User: The target is a carboxymuconolactone decarboxylase-like domain-containing protein from Actinomycetes: MSDRFPLLRPDSLDPEQRSLYKDITAPPRANGPFRILHDDGTLAGPFNALLHAPAIGNAVQQLGAALRFRGTLQDRTRELAICAVAAALDAEYEWYAHSRVARNVGVTDAELDQVRSGAVPPSATECESAALLLTRELIAEAGVSGRIYAQALEQLGHQGITELTVLVGYYRTLAGLLAVADVAVPAEPSALSSGTTER
The starting antibody Fv is: VH: EVKLVESEGGLVQPGSSMKFSCTASGFIFSYYYMAWVRQVPGKGLEWVANIGSSGGSIDYLDSLKSRFIISRDNAKNILYLQMSSLKSEDTATYYCARGNYLGRLHYWGQGTTLTVSS VL: DIVMTQSQKFMSTSVGDRVSVTCKASQNLLFYVAWYQQKPGQSPKALIYSASSRASGVPDRFTGSGSGTDFTLTINNVQSEDLAYFCQQVLTGQLTFGGGTKLEIK

The predicted pose of the binder on its target:
Amino acid sequence: MSDRFPLLRPDSLDPEQRSLYKDITAPPRANGPFRILHDDGTLAGPFNALLHAPAIGNAVQQLGAALRFRGTLQDRTRELAICAVAAALDAEYEWYAHSRVARNVGVTDAELDQVRSGAVPPSATECESAALLLTRELIAEAGVSGRIYAQALEQLGHQGITELTVLVGYYRTLAGLLAVADVAVPAEPSALSSGTTER
Amino acid sequence: EVKLVESEGGLVQPGSSMKFSCTASGFIFSYYYMAWVRQVPGKGLEWVANIGSSGGSIDYLDSLKSRFIISRDNAKNILYLQMSSLKSEDTATYYCARGNYLGRLHYWGQGTTLTVSS
Amino acid sequence: DIVMTQSQKFMSTSVGDRVSVTCKASQNLLFYVAWYQQKPGQSPKALIYSASSRASGVPDRFTGSGSGTDFTLTINNVQSEDLAYFCQQVLTGQLTFGGGTKLEIK
């Protein structure tokens, strides 16, 4: 078990860390479809790493909140793109978290299977297709072709293109924090982990 | 570390059936699509089948779809390939592979050999 | 089915040479092509994805290029092993491979 980034207890935080902790754990994040807190009040996922650098963590937290809660991308469009980033990076914690958010906004298991493979789901709207195609080119680091840009401009506008581009970079950053900290995905129910040993 | 281990191969007669399994560890199996790829000795790679992470998105090489069935057990982390009405042309090494974004097959098993001979 | 054609099954070359392995698709793939290397007796290894991006740990002597229907894997400073190279389309769920190109090192 890696302990690269000690989990910081809420009662041991300095004032700057405590301020960040409050902002991370506030609504709407507090009632989301995946856990942001362990049972002892320590932060799950990438959020504990942010507490270790609270000035930078504050900026990262604010950007994340803006992208998820104050942006203009439709919920399905945003979550399909996040899942594509998670798939491309093999970022299992991000997949765990955002496949759950995606299902809550109507993305099906069949659509997630398509995104996992890098495909655009046949059921995607034109806006969702444009977002996924732009995301694929951003991930590929091969530049953005004129054709994909024009489709994204038509469907998302300059505001949507900016938000999506920042979103892709933000989730690359979180994947890096999760990797450096060696963060485990929370246990999921299965025959082998259902509370009895059948190994 | 990601590991994919195919079940033991074998020698079978034409017309027989065979089932391969691939046991996965080191990653969350239910998050990934999986593939079977085969290779006839001395020849190139031939994609056989894919299966989506949920088990619902399945693709086969057209020439094999009537005889081969891909399936998965996400509770046990096992990928399967059921092969029926086997022919000498099915003699090959069969690889289990984990699919990544854009269909890249980054993680491969060591392969298991099927020999179909009378 | 998308057909991937590697027209040269064998290419003779020498250590230190620069060679280009080509792959032609039956339809426009944009940049959705991967390249694999296989050494005798081993499982394939991914080299290139998205036509031109090197997979982690792959030396920069391997370069992918092309888009649309014509793709090239360029290998600089060829090394002294018989090796096979395969292209693969990844635009659709049918992950078909080219027939492969084997380098014969003299």
């Amino acid at each position: 078990m890696s302990d690269r980034f000690p989990l910081l207890r809420p009662d041991s935080l300095d004032p700057e860390q405590r301020s960040l902790y409050k902002d991370i754990t506030a609504p709407p994040r507090a009632n989301g479809p995946f856990r942001i807190l362990h049972d002892d009040g320590t932060l799950a996922g990438p959020f504990n790493a942010l507490l270790h650098a609270p000035a930078i963590g504050n900026a990262v937290q604010q950007l994340g909140a803006a992208l998820r809660f104050r942006g203009t991308l439709q919920d399905r469009t945003r979550e399909l793109a996040i899942c594509a980033v998670a798939a491309a990076l093999d970022a299992e914690y991000e997949w765990y978290a955002h496949s759950r958010v995606a299902r809550n906004v109507g993305v099906t298991d069949a659509e997630l299977d398509q995104v996992r493979s890098g495909a655009v789901p046949p059921s995607a709207t034109e806006c969702e297709s444009a977002a996924l195609l732009l995301t694929r080119e951003l991930i590929a680091e091969a530049g953005v072709s004129g054709r994909i840009y024009a489709q994204a401009l038509e469907q998302l506008g300059h505001q949507g293109i900016t938000e999506l581009t920042v979103l892709v970079g933000y989730y690359r950053t979180l994947a890096g924090l999760l990797a450096v900290a060696d963060v485990a995905v929370p246990a999921e129910p299965s025959a082998l982990s259902s509370g009895t040993t059948e190994r | 570390e990601v590991k994919l281990v195919e079940s033991e191969g074998g020698l079978v007669q034409p017309g027989s059936s065979m089932k391969f399994s691939c046991t996965a560890s080191g990653f969350i199996f239910s998050y990934y699509y999986m593939a079977w790829v085969r290779q006839v000795p001395g020849k190139g790679l031939e994609w056989v089948a894919n299966i989506g992470s949920s088990g619902g998105s399945i693709d086969y090489l057209d020439s094999l779809k009537s005889r081969f069935i891909i399936s998965r057990d996400n509770a046990k982390n096992i990928l399967y390939l059921q092969m029926s009405s086997l022919k000498s042309e099915d003699t090959a090494t069969y690889y289990c592979a984990r699919g990544n974004y854009l269909g890249r097959l980054h993680y491969w098993g060591q392969g298991t050999t099927l020999t179909v001979s009378s | 089915d998308i057909v991937m054609t590697q027209s040269q099954k064998f290419m003779s070359t020498s250590v230190g040479d620069r060679v280009s392995v080509t792959c032609k698709a039956s339809q426009n793939l944009l940049f959705y092509v991967a390249w694999y290397q296989q050494k005798p007796g081993q499982s394939p290894k991914a080299l290139i994805y998205s036509a031109s991006s090197r997979a982690s740990g792959v030396p920069d002597r391997f370069t992918g290029s092309g888009s649309g229907t014509d793709f090239t894997l360029t290998i600089n400073n060829v090394q002294s092993e018989d090796l096979a190279y395969f292209c693969q389309q990844v635009l659709t769920g049918q992950l078909t491979f080219g027939g492969g190109t084997k380098l014969e090192i003299k």
Where does it sit?

Reply: On a mostly helical surface with acidic D90, E92 and D113, an alanine-rich patch around A87, and a helix running into a loop at R116 to A119. Binder residues are marked heavy or light and numbered sequentially along each chain; unmarked residues are the target's. All structures and outcomes here are computed, with no experiment behind them. Each candidate is compared with the template, the best design so far.

User: Heavy Y32 lies against D90, E92 and R116, heavy S53 hydrogen-bonds to D113, and heavy L102 pairs backbones with S117. Do heavy Y32W, S53T and L102D sacrifice predicted binding strength?

Reply: Yes, severely, and no reliable pose emerges. Extra bulk or a new charge may disrupt these contacts, but the causes cannot be separated.

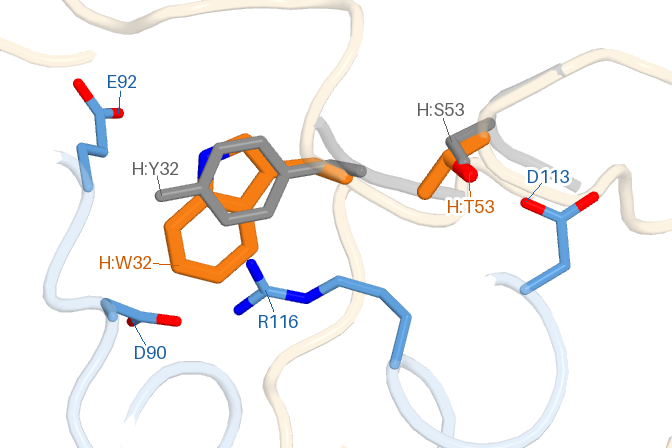
Heavy Y32W and S53T overlaid on the template's pose near D90, E92, D113 and R116, with old side chains gray, new ones orange and target residues blue. These views use one predicted model apiece and draw its polar contacts as dashes; the text goes by what most predictions agree on, which may be fewer bonds.

User: Heavy Y31 rests on E92, W95 and Y96, heavy N100 hydrogen-bonds to D90, and light S50 grazes A140. Are heavy Y31H, heavy N100R and light S50N favourable or unfavourable?

Reply: Strongly unfavourable in the prediction, with no dependable placement. Histidine may cover the target's aromatic patch less well than tyrosine, though it is not isolated here.

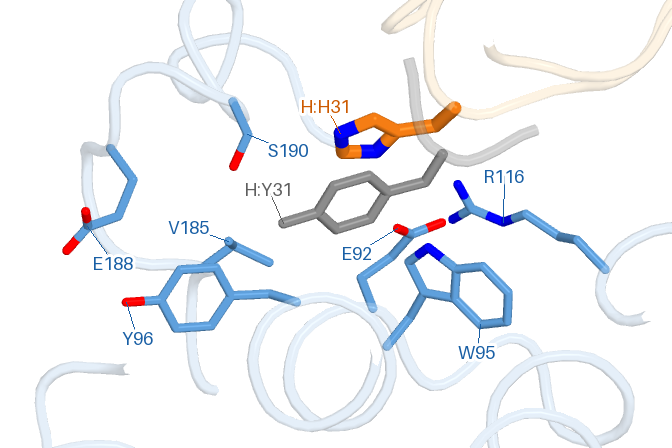
Heavy Y31H near E92, W95 and Y96.

User: Heavy Y101 nestles among A84, A87, A88, G118, R136 and I139; heavy Y107 and light S52 make no lasting contact. Do heavy Y101H, heavy Y107K and light S52L give a better binder?

Reply: No, a far poorer one is predicted, and its position is uncertain. Heavy Y101H is the natural suspect, putting a smaller, more polar ring in a largely nonpolar pocket.

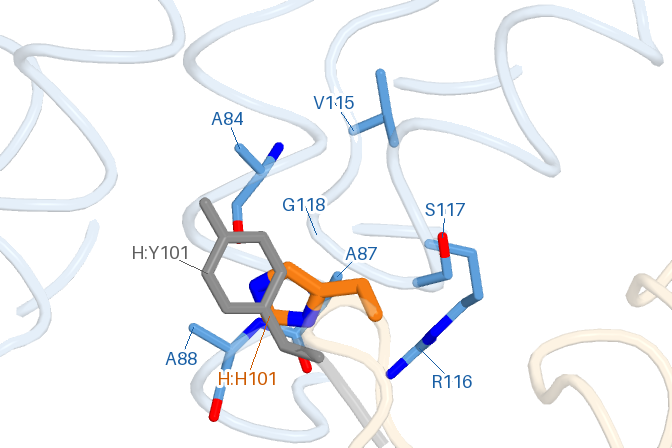
Heavy Y101H overlaid on the template's pose near A84, A87, A88 and G118.

User: What is the verdict on heavy Y31S alone, replacing the ring against E92, W95 and Y96: help, hindrance or neither?

Reply: A major predicted hindrance. This substitution alone leaves no trustworthy pose, probably because serine cannot supply the ring's broad contact surface.

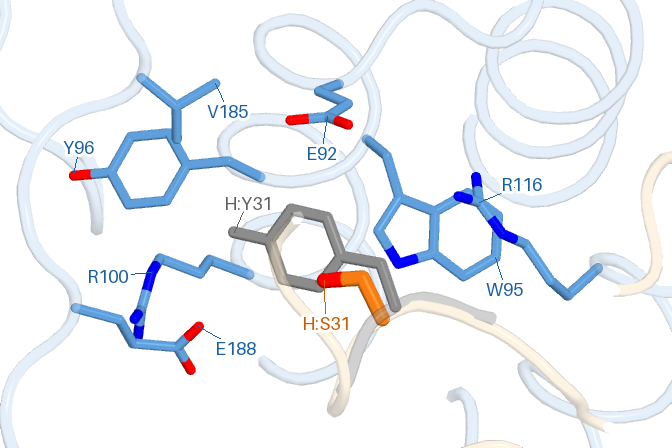
Heavy Y31S near E92, W95 and Y96.

User: Heavy Y33, in CDR-H1, leans on S117. Does the antibody bind better with heavy Y33N?

Reply: Yes, it is predicted to, and this becomes the template. Asparagine hydrogen-bonds to the D113 backbone and lies against R116. A compact polar group seems to suit this helix end better than a large ring.

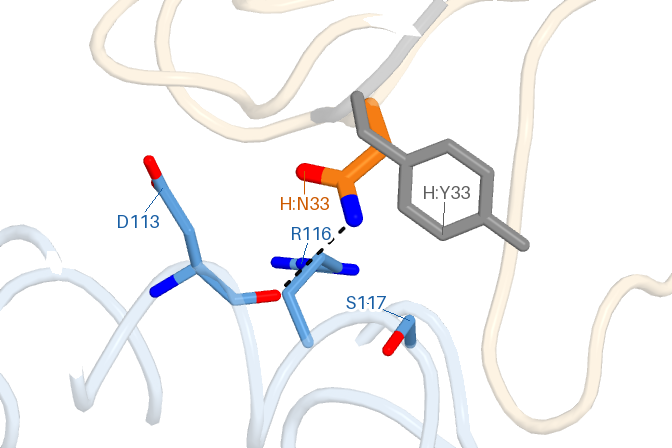
Heavy Y33N near D113, R116 and S117.

User: Heavy I28 touches E92 and V185, heavy S57 skims A110, D113 and Q114, and heavy N100 hydrogen-bonds to D90. Is binding increased, decreased or unchanged by heavy I28T, S57Y and N100G?

Reply: Essentially unchanged in the model, so the template stays. Threonine hydrogen-bonds to E92 and tyrosine meets Q114, while glycine gives up the D90 bond. Gains and losses may cancel.

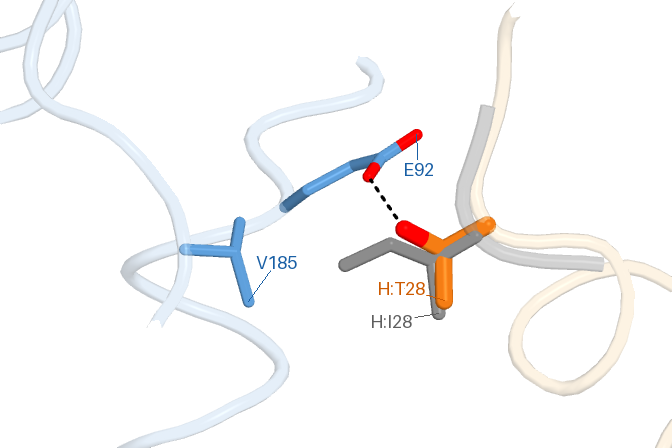
Heavy I28T near E92 and V185.

User: Heavy Y31 covers W95 and Y96, heavy Y101 fills the alanine pocket, and light Y32 hydrogen-bonds to R136. Do heavy Y31K, heavy Y101G and light Y32N sacrifice strength?

Reply: Yes, the predicted loss is large, with no credible pose. Removing these rings together probably strips away too much contact surface.

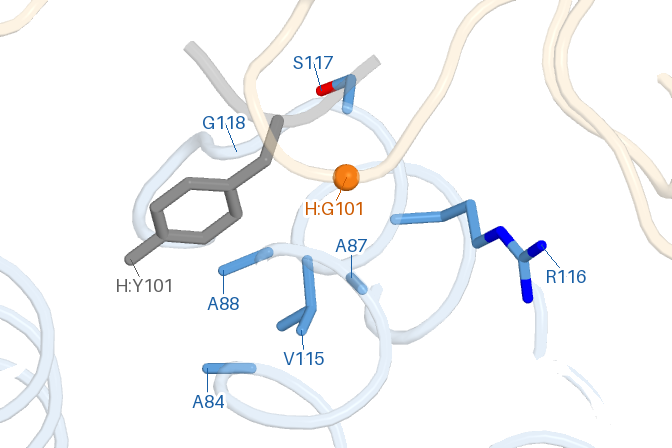
Heavy Y101G near A84, A87, A88 and G118.

User: Heavy Y31 lies on E92, W95 and Y96, heavy S53 bonds to D113, and heavy L102 pairs with the S117 backbone. Are heavy Y31F, S53T and L102H favourable?

Reply: They are computed to be very unfavourable. Phenylalanine keeps the aromatic contacts and threonine still bonds to D113, but histidine loses the S117 pairing. Bonds from heavy N100 to D90 and light Y32 to R136 also vanish. A disturbed CDR-H3 is plausible, though the missing tyrosine hydroxyl could matter too.

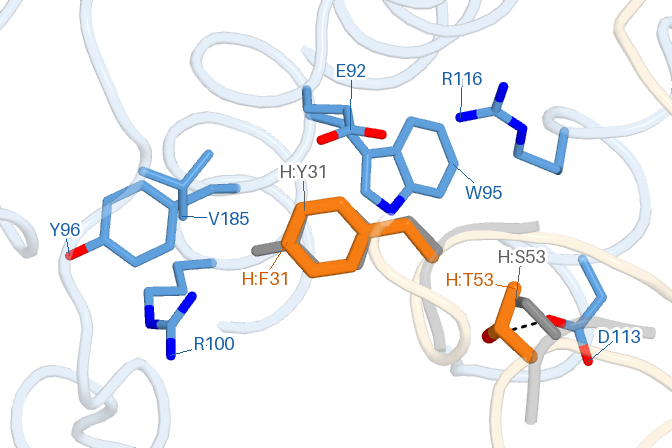
Heavy Y31F and S53T near E92, W95, Y96 and D113.

User: Heavy S57 brushes D113, heavy Y101 occupies the pocket, and heavy L102 touches S117 and G118. Do heavy S57E, Y101R and L102Y make a better binder?

Reply: No, the prediction is much poorer and settles on no clear pose. Arginine would bring charge into a nonpolar pocket bordered by R136, and glutamate would approach acidic D113. Either could contribute.

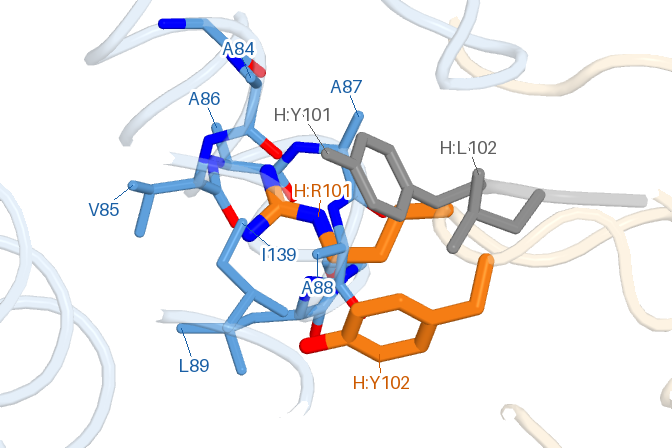
Heavy Y101R and L102Y overlaid on the template's pose near A84, A87, A88 and I139.

User: Heavy Y32 contacts D90 and R116 and hydrogen-bonds to E92. Is heavy Y32S a help or a hindrance?

Reply: A serious hindrance, as modelled. Serine makes no stable contact, heavy N33, N100 and Y101 lose hydrogen bonds, and heavy R98 sits near the like-charged R116. The tyrosine probably supports its neighbours as well as gripping E92.

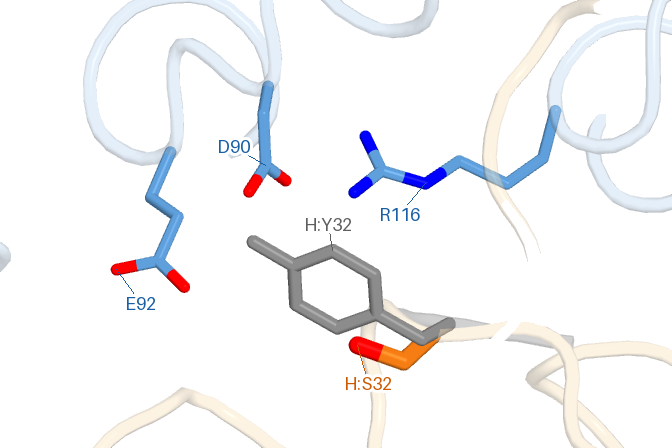
Heavy Y32S near D90, E92 and R116.

User: Heavy G99 has no steady contact, heavy G103 grazes S117, and light S53 grazes A140. Is binding better with heavy G99I, heavy G103F and light S53K?

Reply: Yes, better in the prediction, and all three enter the template. Phenylalanine rests on S117 and A119 and pairs backbones with S117, which heavy N33 now also bonds to. Isoleucine only brushes S117, and lysine approaches E141. Replacing glycines may add surface and stiffen CDR-H3, but the credit is shared.

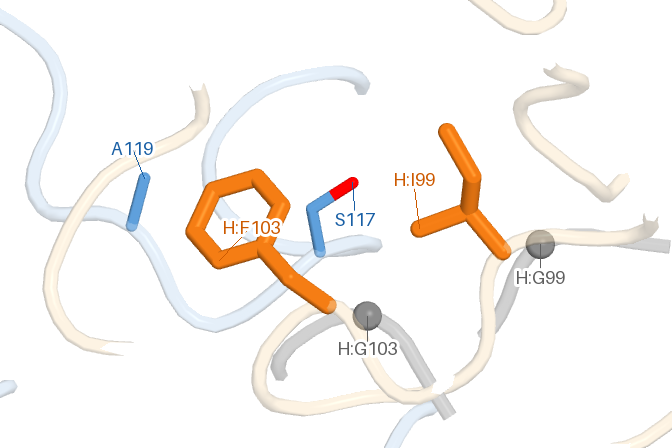
Heavy G103F and G99I near S117 and A119.

User: Heavy N33 bonds to D113 and S117, heavy I99 brushes S117, and heavy Y101 sits in the pocket. How would you classify binding with heavy N33L, I99R and Y101F?

Reply: Sharply decreased, by prediction. Phenylalanine keeps the pocket contacts and arginine still brushes S117, but leucine touches D113 and R116 without hydrogen bonding. Those lost bonds are the visible change, although the other substitutions may share the blame.

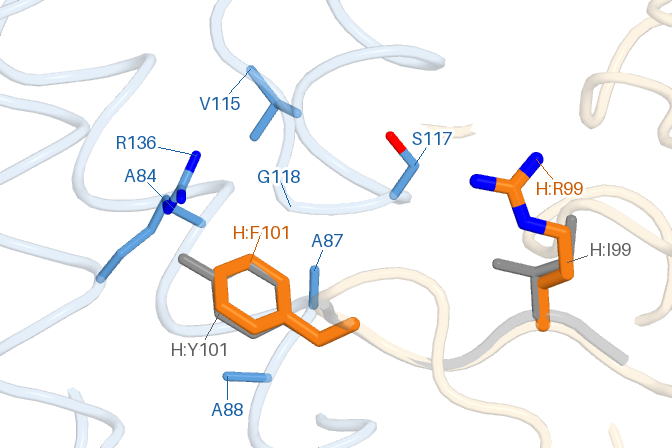
Heavy Y101F and I99R near A84, A87, A88 and S117.

User: Heavy I28 touches E92 and V185, heavy N33 links D113, R116 and S117, and heavy G56 skims D113. Do heavy I28T, N33S and G56A sacrifice strength?

Reply: Yes, predicted strength falls. Threonine bonds to E92, and alanine meets D109 and A110 while its backbone bonds to D113. Serine, however, keeps only the S117 bond, perhaps being too short to span asparagine's partners.

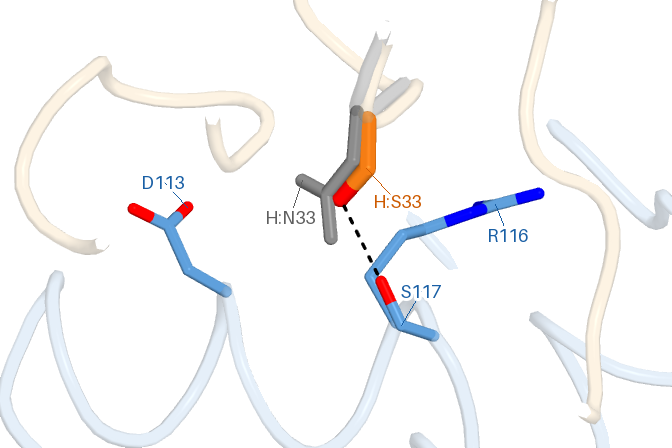
Heavy N33S near D113, R116 and S117.

User: Is heavy Y101Q alone, replacing the ring among A84, A87, A88 and I139, favourable or unfavourable?

Reply: Highly unfavourable in the model. Glutamine bonds to the V115 backbone and touches A88 and G118, but leaves the rest of the pocket. Heavy N33 and L102 also lose their S117 bonds. A new hydrogen bond apparently cannot replace the ring's fit.

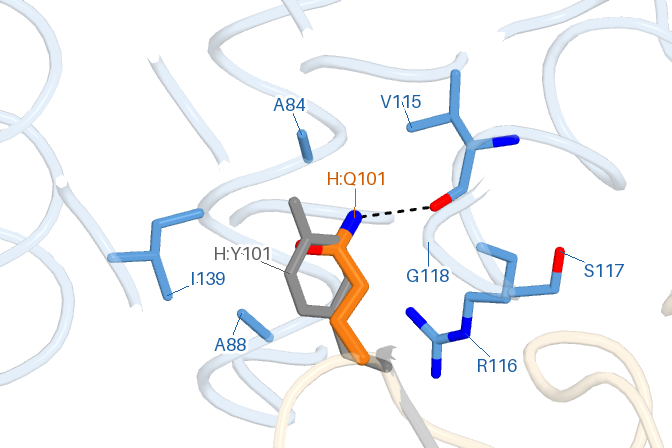
Heavy Y101Q near A84, A88, V115 and G118.

User: Heavy I28 and Y32 both grip E92, and heavy F103 covers S117 and A119. Do heavy I28G, Y32S and F103W give a better binder?

Reply: No, a much weaker one is expected. The hold on E92 largely disappears, and tryptophan keeps S117 but loses A119. Heavy Y32S was already damaging alone, so this says little about the others.

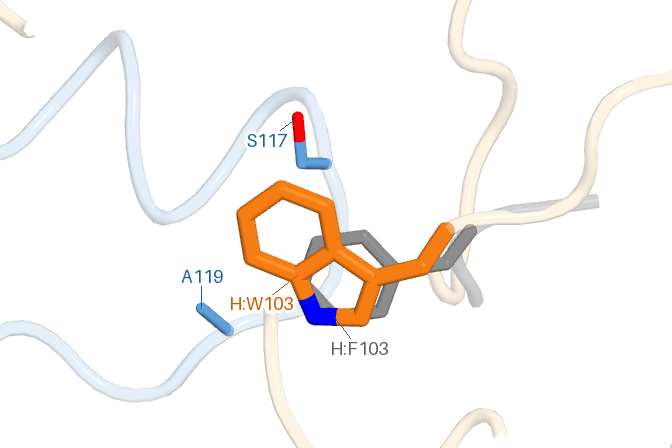
Heavy F103W near S117 and A119.

User: In CDR-H2, heavy S53 bonds to D113 through side chain and backbone, heavy G55 makes no lasting contact, and heavy G56 skims D113. What is the verdict on heavy S53G, G55E and G56A?

Reply: A predicted help, and all three join the template. Glycine keeps the backbone bond, alanine meets D109 and A110, and the backbones of heavy S54, A56 and S57 now bond to D113 too. Glutamate hardly touches the target. The loop seems to cradle D113 more closely, but heavy G56A also appeared in a poorer candidate, so no single substitution earns the credit.

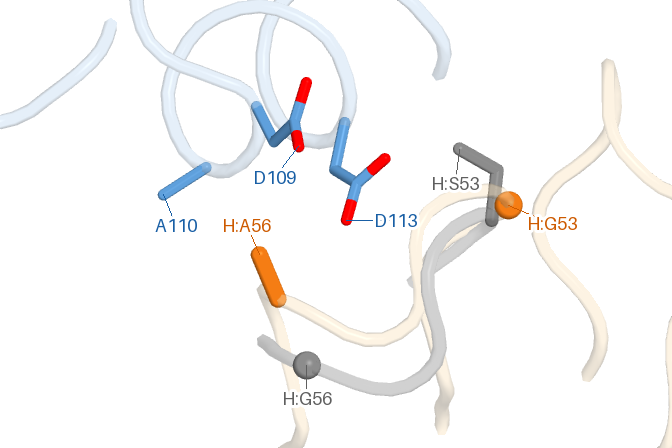
Heavy G56A and S53G near D109, A110 and D113.

User: Heavy N100 now only grazes D90, R116 and S117, heavy F103 covers S117 and A119, and light V90 has no steady contact. Is binding better with heavy N100K, heavy F103H and light V90T?

Reply: No, it is predicted to be about the same, so the template stays. Lysine forms a salt bridge with D90 and bonds to the A88 backbone, histidine keeps phenylalanine's contacts, and threonine stays clear of the target. Light K53 loses a salt bridge to E141, possibly offsetting the gain.

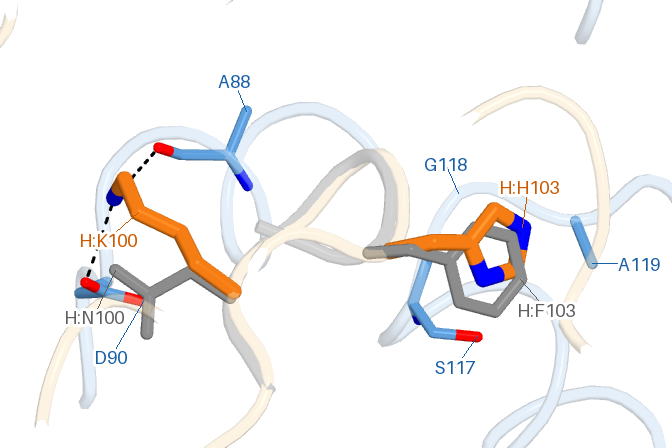
Heavy F103H and N100K near A88, D90, S117 and A119.

User: Which design is best overall?

Reply: The one carrying heavy Y33N, S53G, G55E, G56A, G99I and G103F with light S53K. It is predicted to bind far better than the start, with a confidently modelled interface.
Its sequence is: VH: EVKLVESEGGLVQPGSSMKFSCTASGFIFSYYNMAWVRQVPGKGLEWVANIGGSEASIDYLDSLKSRFIISRDNAKNILYLQMSSLKSEDTATYYCARINYLFRLHYWGQGTTLTVSS VL: DIVMTQSQKFMSTSVGDRVSVTCKASQNLLFYVAWYQQKPGQSPKALIYSASKRASGVPDRFTGSGSGTDFTLTINNVQSEDLAYFCQQVLTGQLTFGGGTKLEIK

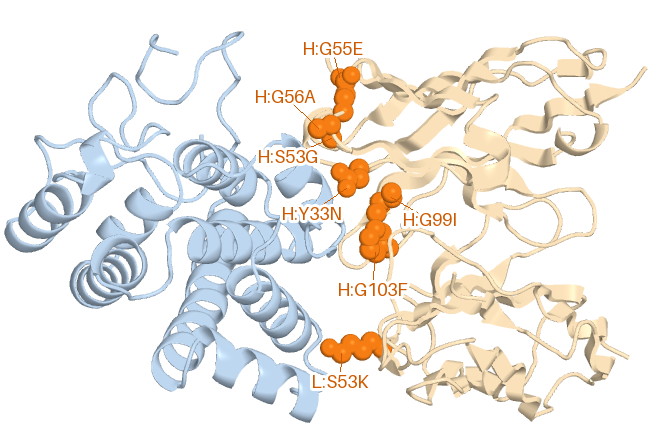
The final complex, with the target pale blue, the binder pale orange and side chains that differ from the start as orange spheres.

User: What does this target want from a binder?

Reply: The predictions favor tyrosines at heavy Y31 against W95 and Y96, heavy Y32 against E92 and R116, and heavy Y101 in the alanine pocket. They favor a compact hydrogen-bonding side chain at heavy N33, and small CDR-H2 residues whose backbones surround D113. Heavy L102 and F103 pair with the S117 backbone, with a ring at the latter covering A119.

Around this core, heavy R98 and light K53 offer positive charge to D90 and E141, while light F31 and Y32 rest on E137, A140 and R136. Heavy N100 appears more tolerant of change.

The predictions argue most clearly against trading the three heavy-chain tyrosine anchors for small or flexible polar residues. Less certainly, they disfavor giving up heavy N33's hydrogen bonds or disturbing heavy L102.